# Minibinder design against a nattectin-like galactose-specific lectin from Epinephelini

Target sequence: MEEVCEHYPKRSCGRGWEQLDENRCMRIFWAKRNIVGAQKYCGMFGGTLVSLHNSAQMQRVTCLVWRRKFSDSKIWIGTALSDRERQYHNIDGTAVDYTNWYPGLRYSRSKACVESNYKVWGRWHNTDCSEVKHFVCTKALRP

Starting binder sequence: MEELRKEVMELLKEARRTKSDDEVEKFVDELDKKHKQNGPSGDEAPFGALTESQLKELIKLLKRILSN

Backbone model:
Amino acid sequence: MEEVCEHYPKRSCGRGWEQLDENRCMRIFWAKRNIVGAQKYCGMFGGTLVSLHNSAQMQRVTCLVWRRKFSDSKIWIGTALSDRERQYHNIDGTAVDYTNWYPGLRYSRSKACVESNYKVWGRWHNTDCSEVKHFVCTKALRP
Amino acid sequence: MEELRKEVMELLKEARRTKSDDEVEKFVDELDKKHKQNGPSGDEAPFGALTESQLKELIKLLKRILSN
Repeated sequence: MEEVCEHYPKRSCGRGWEQLDENRCMRIFWAKRNIVGAQKYCGMFGGTLVSLHNSAQMQRVTCLVWRRKFSDSKIWIGTALSDRERQYHNIDGTAVDYTNWYPGLRYSRSKACVESNYKVWGRWHNTDCSEVKHFVCTKALRP
Repeated sequence: MEELRKEVMELLKEARRTKSDDEVEKFVDELDKKHKQNGPSGDEAPFGALTESQLKELIKLLKRILSN
């Protein structure tokens, strides 16, 4: 991870935030919440749980988490299984056009929420939405 | 306890509406420090891990931000 993250240096996005892409800042907190609590927490700051649209964004989020050296590196991301459509959707309404599943994904309505850093840095796993873990918020980048 | 959480939320909404991002981020930094002190919470409420004393400190901070 150390060598990989040298290629994804921290870019400041205002006090306490890092740049994720051209349009978004990201931040990880000490707070640990279930998915509902995590989304509400992000909403307090005008943000939402992170949506990921390419491998560079995934790697930037992964390095954000790695640098914090938390005892548990698994995080909520803003992707979840939709009850109505039996498809994954992004909580912020963006298209699910990128995934990075850990091999052996099995769809389950009781495990509708998505964590990253499952067994391998950056790999996704579906899990119980009531679990308590760190999470990454995003907000719009403002000039 | 619930009244304190509601007050924090109301003051934060006003600060986000009327103050610069830099001023609001002072609150976000203090909130995160308090969660670091307290450890994990399974609570769905945004401030569920915080004590009454911590909530009162955050209210004072938000009132100072709003008065500037």

Every structure and effect described here came from computational prediction, and none was measured.

## Mutant 1

In the lysine 36 to isoleucine variant, predicted recognition of the target was far poorer than in the starting design, which remained the incumbent. Lys36, in the binder's second helix, had rested against target Trp30, whereas the mutant could not be placed reliably. A long, flexible lysine may suit an aromatic ring better than a short, branched isoleucine does.

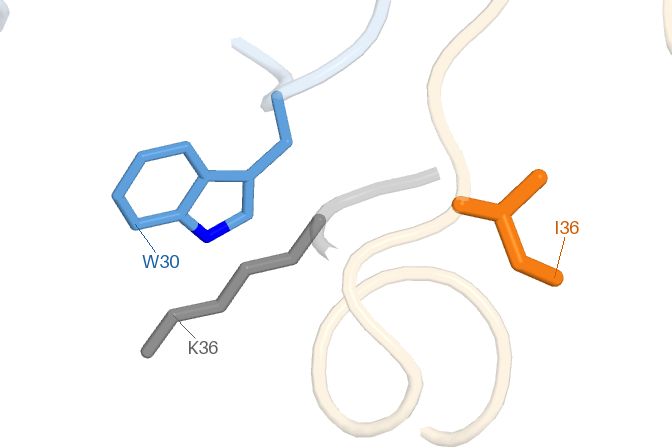
Lysine 36 to isoleucine near target Trp30, laid onto the earlier pose, with the old side chain gray, the new one orange and target residues blue. Only one of the repeated predictions is pictured each time, with dashes for its possible hydrogen bonds; the text counts only contacts that most of the models share.

## Mutant 2

According to the model, glutamate 25 to alanine likely enhanced binding, and this mutant became the incumbent. In the second helix, Glu25 had touched target Arg15, hydrogen-bonded to Trp17 and formed salt bridges with Arg27 and Lys139. Alanine kept only the Arg15 contact, and binder Ser41 lost its backbone bond to target Lys32. However, binder Asp21 now paired with target Lys139, Asp22 bonded to the target's Arg15 backbone, and Val28 reached target Arg27. The smaller residue perhaps let its neighbors settle closer.

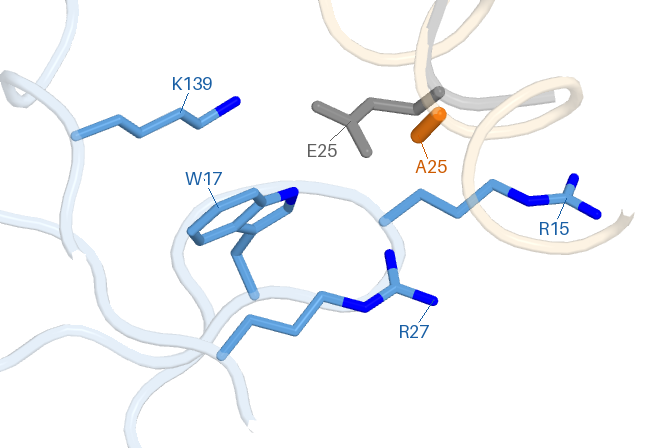
Glutamate 25 to alanine, with target Arg15, Trp17, Arg27 and Lys139.

## Mutant 3

With arginine 16 to leucine and lysine 36 to glutamate applied, predicted binding was sharply reduced, and the incumbent stayed. Arg16, in the first helix, had lain against target Phe45, and Lys36 against target Trp30. No dependable complex emerged. Both edits removed a long cation from beside an aromatic ring, so either could have been responsible.

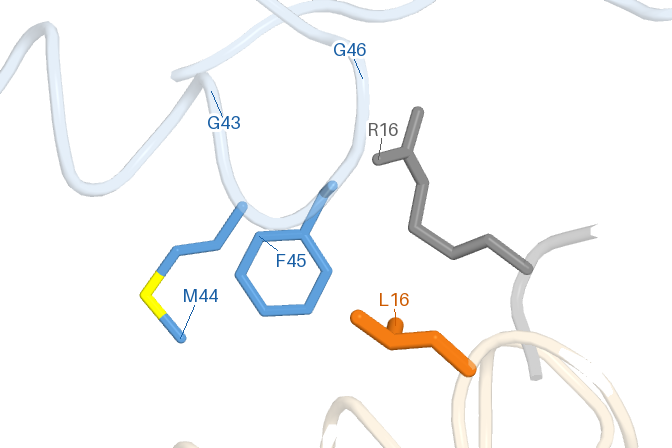
Arginine 16 to leucine, with target Gly43, Met44, Phe45 and Gly46.

## Mutant 4

In the variant with aspartate 21 to proline and glutamate 44 to threonine, computed recognition fell far below the incumbent's, and neither edit was kept. The binder's placement became uncertain. Asp21, early in the second helix, had paired with target Lys139 and Arg142, which uncharged proline could not do. Glu44, in the binder's loop, had hydrogen-bonded to target Asn34 and touched Val36 and Gly37, a reach possibly too long for threonine.

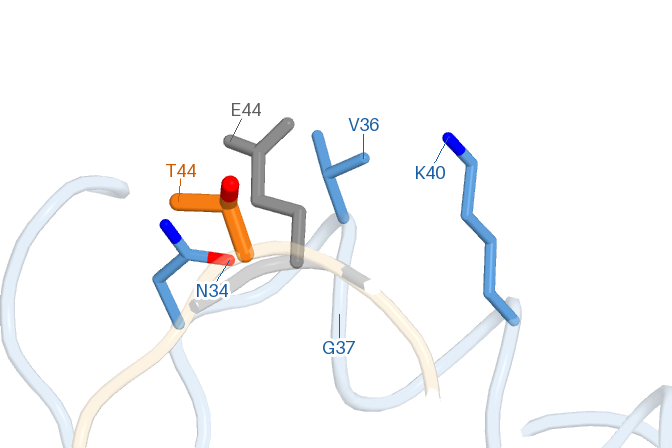
Glutamate 44 to threonine, with target Asn34, Val36, Gly37 and Lys40.

## Mutant 5

The model indicated that valine 28 to aspartate with aspartate 29 to tryptophan likely diminished binding greatly, so the incumbent stood. In the second helix, Val28 had met target Arg27 and Phe45, while Asp29 had formed salt bridges with target Arg15 and Arg27. The mutant had no trustworthy binding position. Putting charge into a hydrophobic contact and replacing a paired acid with a bulky ring were both plausible causes.

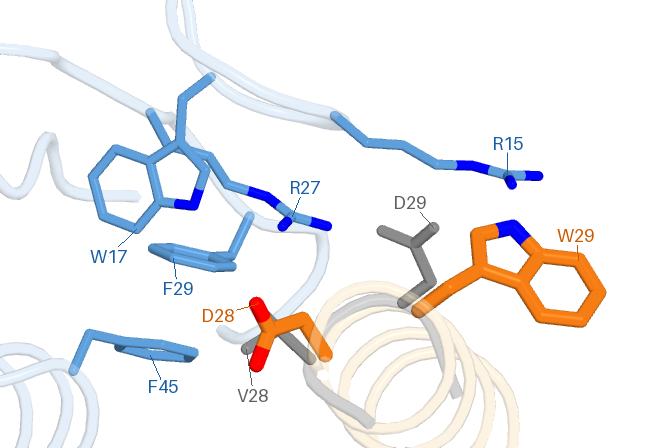
Valine 28 to aspartate and aspartate 29 to tryptophan, with target Arg15, Trp17, Arg27, Phe29 and Phe45.

## Mutant 6

With histidine 35 to aspartate and aspartate 43 to asparagine applied, binding was predicted to be enhanced, and both edits entered the incumbent. Like histidine, Asp35 in the second helix touched target Ala31 and hydrogen-bonded to Tyr41, but it turned a hydrogen bond with target Arg33 into a salt bridge. Loop residue 43 lost its backbone bond to that arginine. Binder Asp32 gained a salt bridge with target Arg27, and Ser41 recovered its bond to target Lys32. Better charge pairing was a reasonable explanation, although neither edit was tested alone.

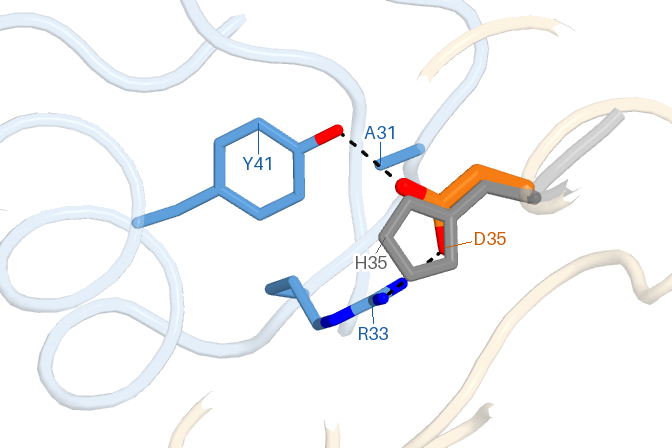
Histidine 35 to aspartate, with target Ala31, Arg33 and Tyr41.

## Mutant 7

In the variant with phenylalanine 27 to glycine and lysine 36 to arginine, modelled recognition was much poorer than in the incumbent, which was retained. Phe27 had only grazed target Phe45, and glycine made no lasting contact. Arg36 still met target Trp30, but binder Asp32 slipped off that ring and Ser41 lost its bond to target Lys32. Glycine may have loosened the second helix, though arginine could not be cleared of blame.

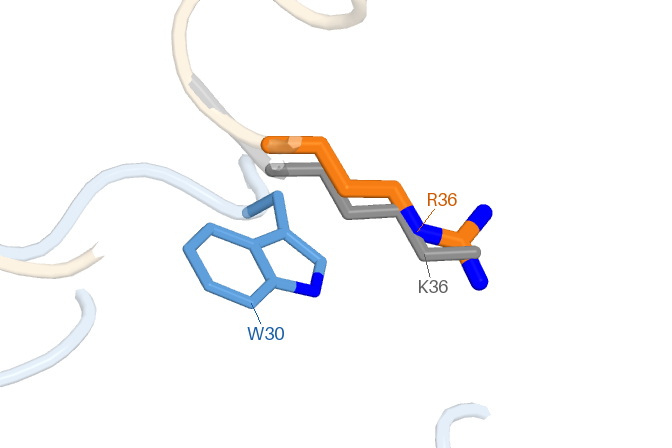
Lysine 36 to arginine, with target Trp30.

## Mutant 8

By the model's account, valine 28 to threonine with glutamate 44 to proline likely weakened binding severely, and the mutant was dropped. Thr28 kept valine's contacts with target Phe29 and Phe45, but brought a hydroxyl to these nonpolar rings. Pro44 lost the hydrogen bond to target Asn34 and only brushed that patch. Binder Leu31 also left target Phe45, and the Ser41 backbone bond disappeared. Either edit might have unsettled the fit.

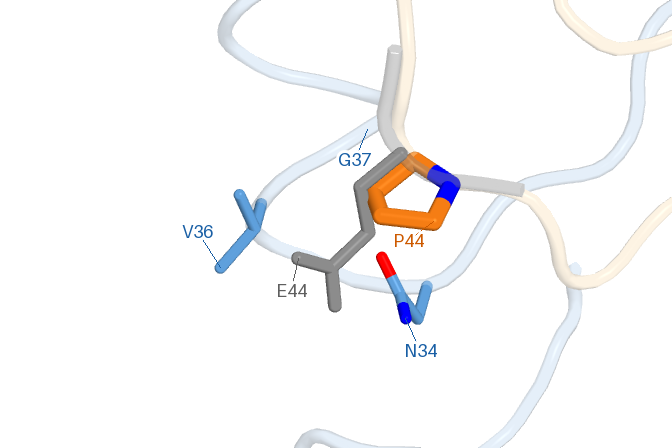
Glutamate 44 to proline, with target Asn34, Val36 and Gly37.

## Mutant 9

With leucine 31 to glycine and asparagine 43 to tryptophan applied, expected binding dropped steeply, leaving the incumbent in place. Leu31 had nestled against target Tyr41 and Phe45, whereas Asn43 had scarcely reached target Arg33. The model found no convincing arrangement for the mutant. Glycine removed a hydrophobic side chain and tends to weaken helices, while tryptophan may have crowded the loop.

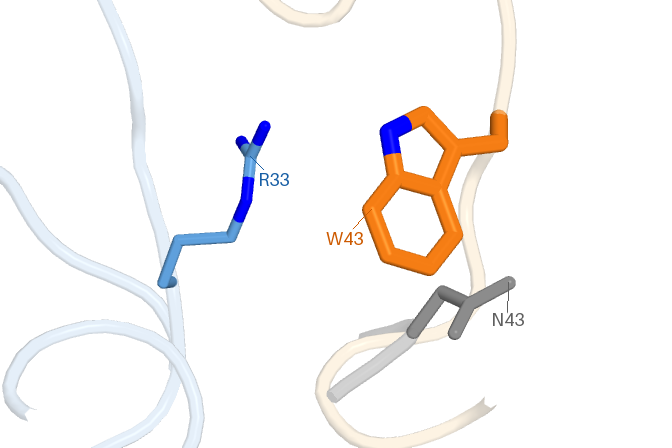
Asparagine 43 to tryptophan, laid onto the earlier pose, with target Arg33.

## Mutant 10

In the variant with aspartate 22 to threonine and valine 28 to phenylalanine, predicted recognition was far below the incumbent's, and both edits were discarded. Thr22, in the second helix, lost aspartate's hydrogen bond to the backbone of target Arg15. Phe28 touched target Phe45 but, unlike valine, missed Phe29, and binder Asp35 fitted less closely against target Tyr41. The ring was possibly too large for this spot.

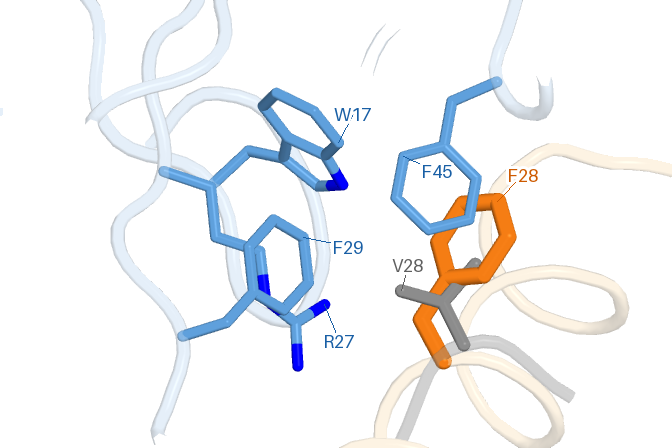
Valine 28 to phenylalanine, with target Trp17, Arg27, Phe29 and Phe45.

## Mutant 11

From what the model said, aspartate 21 to arginine with leucine 31 to valine likely cut binding drastically, so the incumbent held. No reliable complex was obtained. Asp21 had sat at the fringe of target Lys139 and Arg142, where arginine would probably be repelled. Valine, shorter and less suited to helices, may also have failed to reach target Tyr41 and Phe45 as Leu31 had.

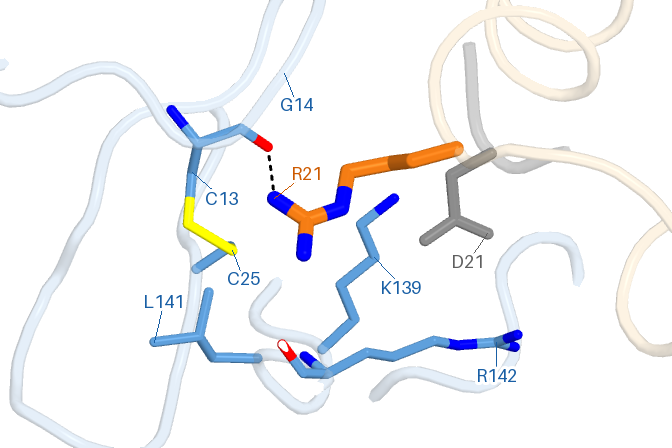
Aspartate 21 to arginine, with target Gly14, Lys139, Leu141 and Arg142.

## Mutant 12

With proline 40 to leucine and glutamate 44 to proline applied, computed binding was greatly reduced, and neither loop edit was adopted. Leu40 still touched target Lys32, but Pro44 gave up glutamate's hold on target Asn34, Val36 and Gly37. The salt bridge from binder Asp35 to target Arg33 vanished, as did the Ser41 bond to target Lys32. Moving a rigid proline along the loop may have reshaped it.

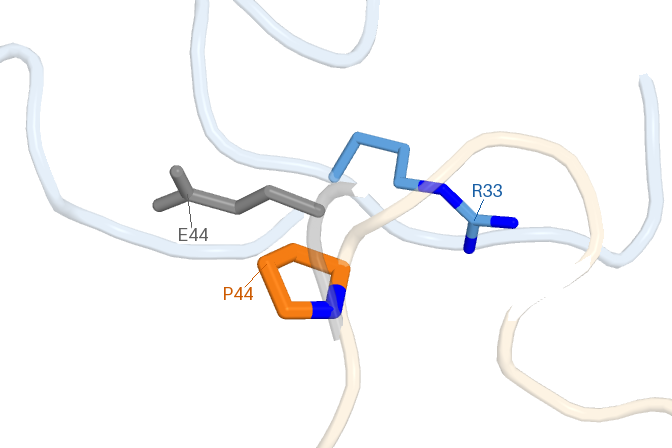
Glutamate 44 to proline, with target Arg33 and the old binder laid onto the new pose.

## Mutant 13

In the variant with leucine 12 to phenylalanine and glycine 42 to threonine, predicted recognition improved over the incumbent, which it replaced. Phe12, in the first helix, met target Met44 and Phe45 as leucine had, while loop residue 42 remained marginal to target Asn34 and Val132. Binder Arg16 gained a bond to the target's Phe45 backbone, and Pro46 reached target Lys40 and Met44, although binder Asp22, Val28 and Leu31 each gave up contact. The larger ring may have covered the hydrophobic patch better, but its share of the gain was not isolated.

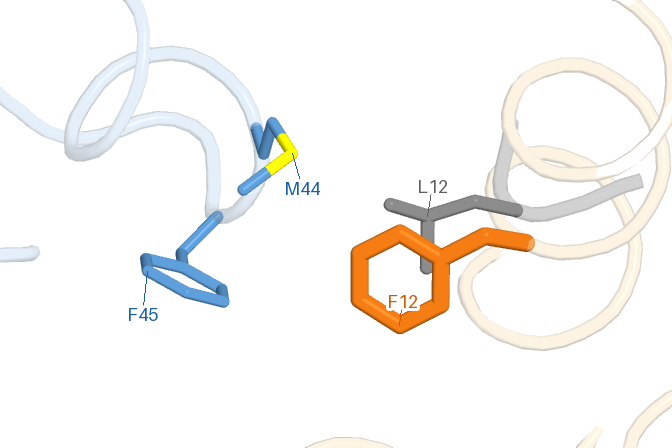
Leucine 12 to phenylalanine, with target Met44 and Phe45.

## Mutant 14

The model suggested that aspartate 29 to alanine with phenylalanine 47 to isoleucine likely diminished binding heavily, and the incumbent stayed. Alanine could not sustain the salt bridges to target Arg15 and Arg27. In the loop, Ile47 only skimmed target Met44, against which phenylalanine had rested, and binder Glu44 let go of target Asn34. Both the lost charge and the lost ring could have mattered.

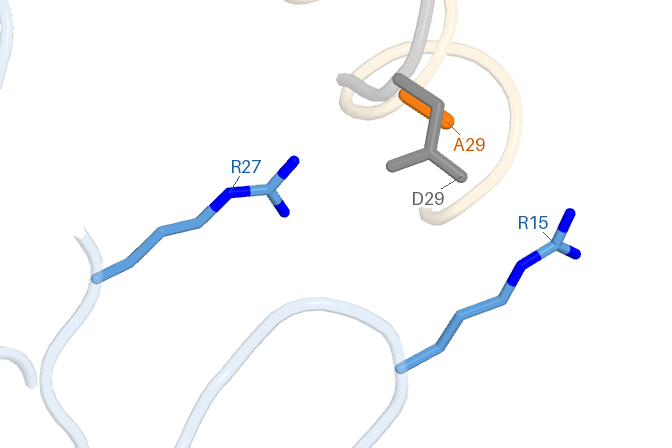
Aspartate 29 to alanine, with target Arg15 and Arg27.

## Mutant 15

With glycine 39 to tyrosine applied, binding was predicted to be much reduced, and the edit was rejected. Gly39 had hardly touched target Arg33. Tyrosine added contact with target Lys32, while binder Ser41 drew away from target Arg33. These small shifts did not explain so large a drop. The loop may have needed a backbone shape that glycine adopts most easily.

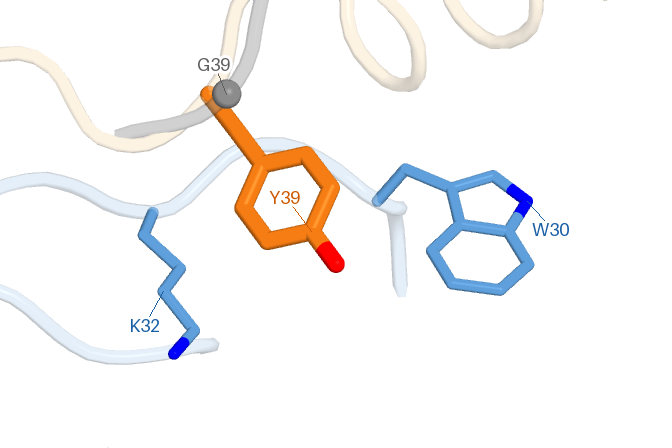
Glycine 39 to tyrosine, with target Trp30 and Lys32.

## Mutant 16

In the variant with lysine 36 to isoleucine and phenylalanine 47 to aspartate, modelled recognition was far poorer than in the incumbent, which was kept. Lys36 had met target Trp30 and Phe47 target Met44, but the mutant's position was unresolved. Ile36 had already been damaging alone, so any further cost of putting an acid beside methionine was unknown.

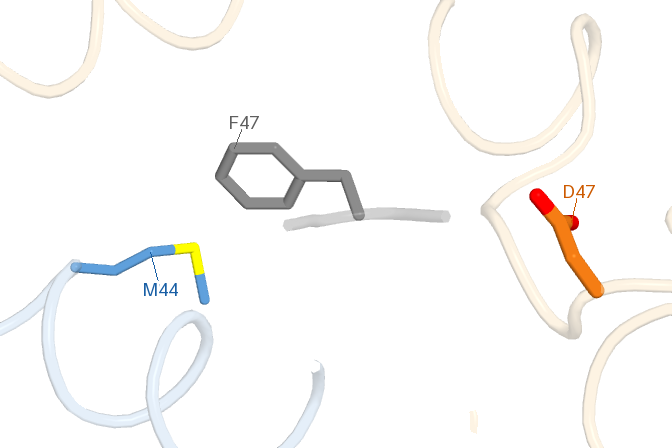
Phenylalanine 47 to aspartate, laid onto the earlier pose, with target Met44.

## Mutant 17

Going by the model, lysine 13 to glutamine with aspartate 21 to glutamate likely enhanced binding, and both edits were carried forward. Lys13, in the first helix, had made no consistent contact, whereas glutamine hydrogen-bonded to the backbone of target Met44. Glu21 formed a salt bridge with target Lys139 in place of aspartate's with Arg142. The new bond, the longer acid or the removal of a positive charge near a basic surface could each have helped.

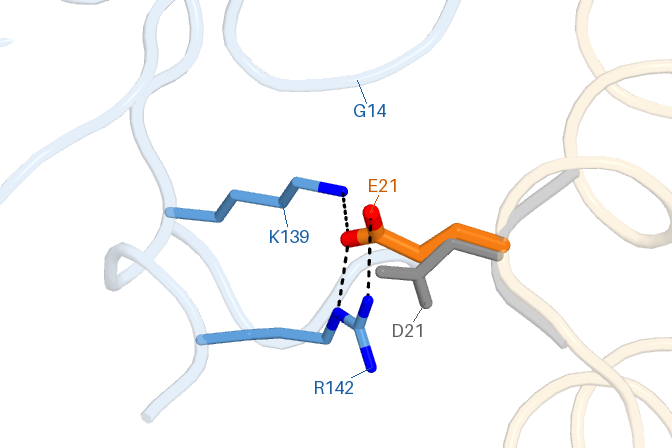
Aspartate 21 to glutamate, with target Gly14, Lys139 and Arg142.

## Mutant 18

With glutamate 44 to proline and alanine 45 to aspartate applied, predicted binding was roughly maintained, and the incumbent was not replaced. Pro44 again lost the bond to target Asn34. However, Asp45 made a backbone hydrogen bond to target Arg33, which alanine had only grazed. Binder Pro46 also bonded to that arginine and met target Tyr41, while Pro40 reached target Val132. These gains may have offset the loss, showing that proline at 44 was tolerable in some settings.

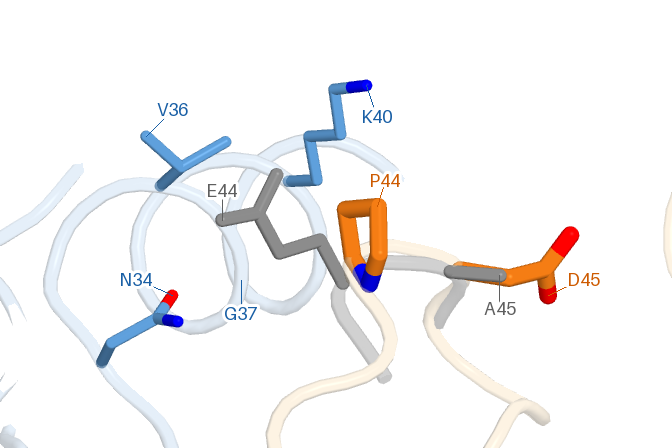
Glutamate 44 to proline and alanine 45 to aspartate, with target Asn34, Val36, Gly37 and Lys40.

## Mutant 19

In the lysine 26 to methionine variant, computed recognition was about equal to that of the incumbent, which remained. Both side chains only skirted target Arg15 from the second helix, so this position probably contributed little.

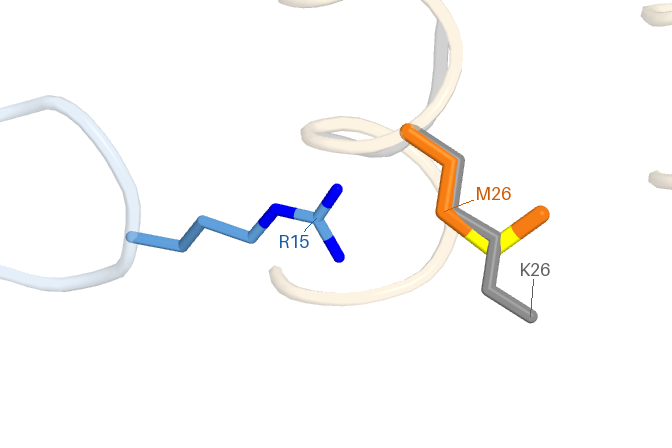
Lysine 26 to methionine, with target Arg15.

## Final design and target preferences

Mutant 17 was the best overall, with a confidently modelled interface and far better predicted binding than the start. It carried Phe12, Gln13, Glu21, Ala25, Asp35, Thr42 and Asn43.

Final binder sequence: MEELRKEVMELFQEARRTKSEDEVAKFVDELDKKDKQNGPSTNEAPFGALTESQLKELIKLLKRILSN

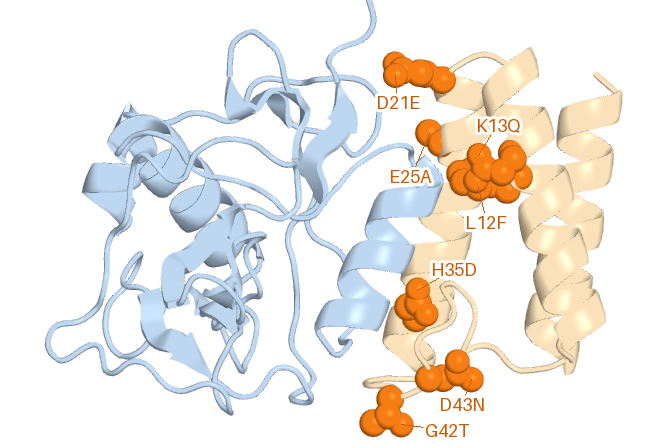
The final complex, with the target pale blue, the binder pale orange and side chains that differ from the start as orange spheres.

The predictions favored acids along the second helix: binder Glu21 facing target Lys139, Asp29 facing Arg15 and Arg27, Asp32 facing Arg27, and Asp35 facing Arg33. Position 25 was the exception, where a small alanine did better than glutamate.

They also favored hydrophobic cover for target Tyr41, Met44 and Phe45, supplied by binder Met9, Phe12, Val28, Leu31, Pro46 and Phe47, with Gln13 and Arg16 donating hydrogen bonds to the adjacent target backbone. Binder Lys36 suited target Trp30. In the binder's loop, Gly39 was preferred to tyrosine, Ser41 bonded backbone to backbone with target Lys32, and Glu44 held target Asn34, although that last bond proved dispensable in one setting.

The clearest edits to avoid were isoleucine at binder position 36 and tyrosine at 39, each damaging alone. Evidence from paired edits also argued, less firmly, against removing the acid at 21 or 29, placing polar or bulky residues at 28, shrinking 31 or 47, and putting glycine into the second helix.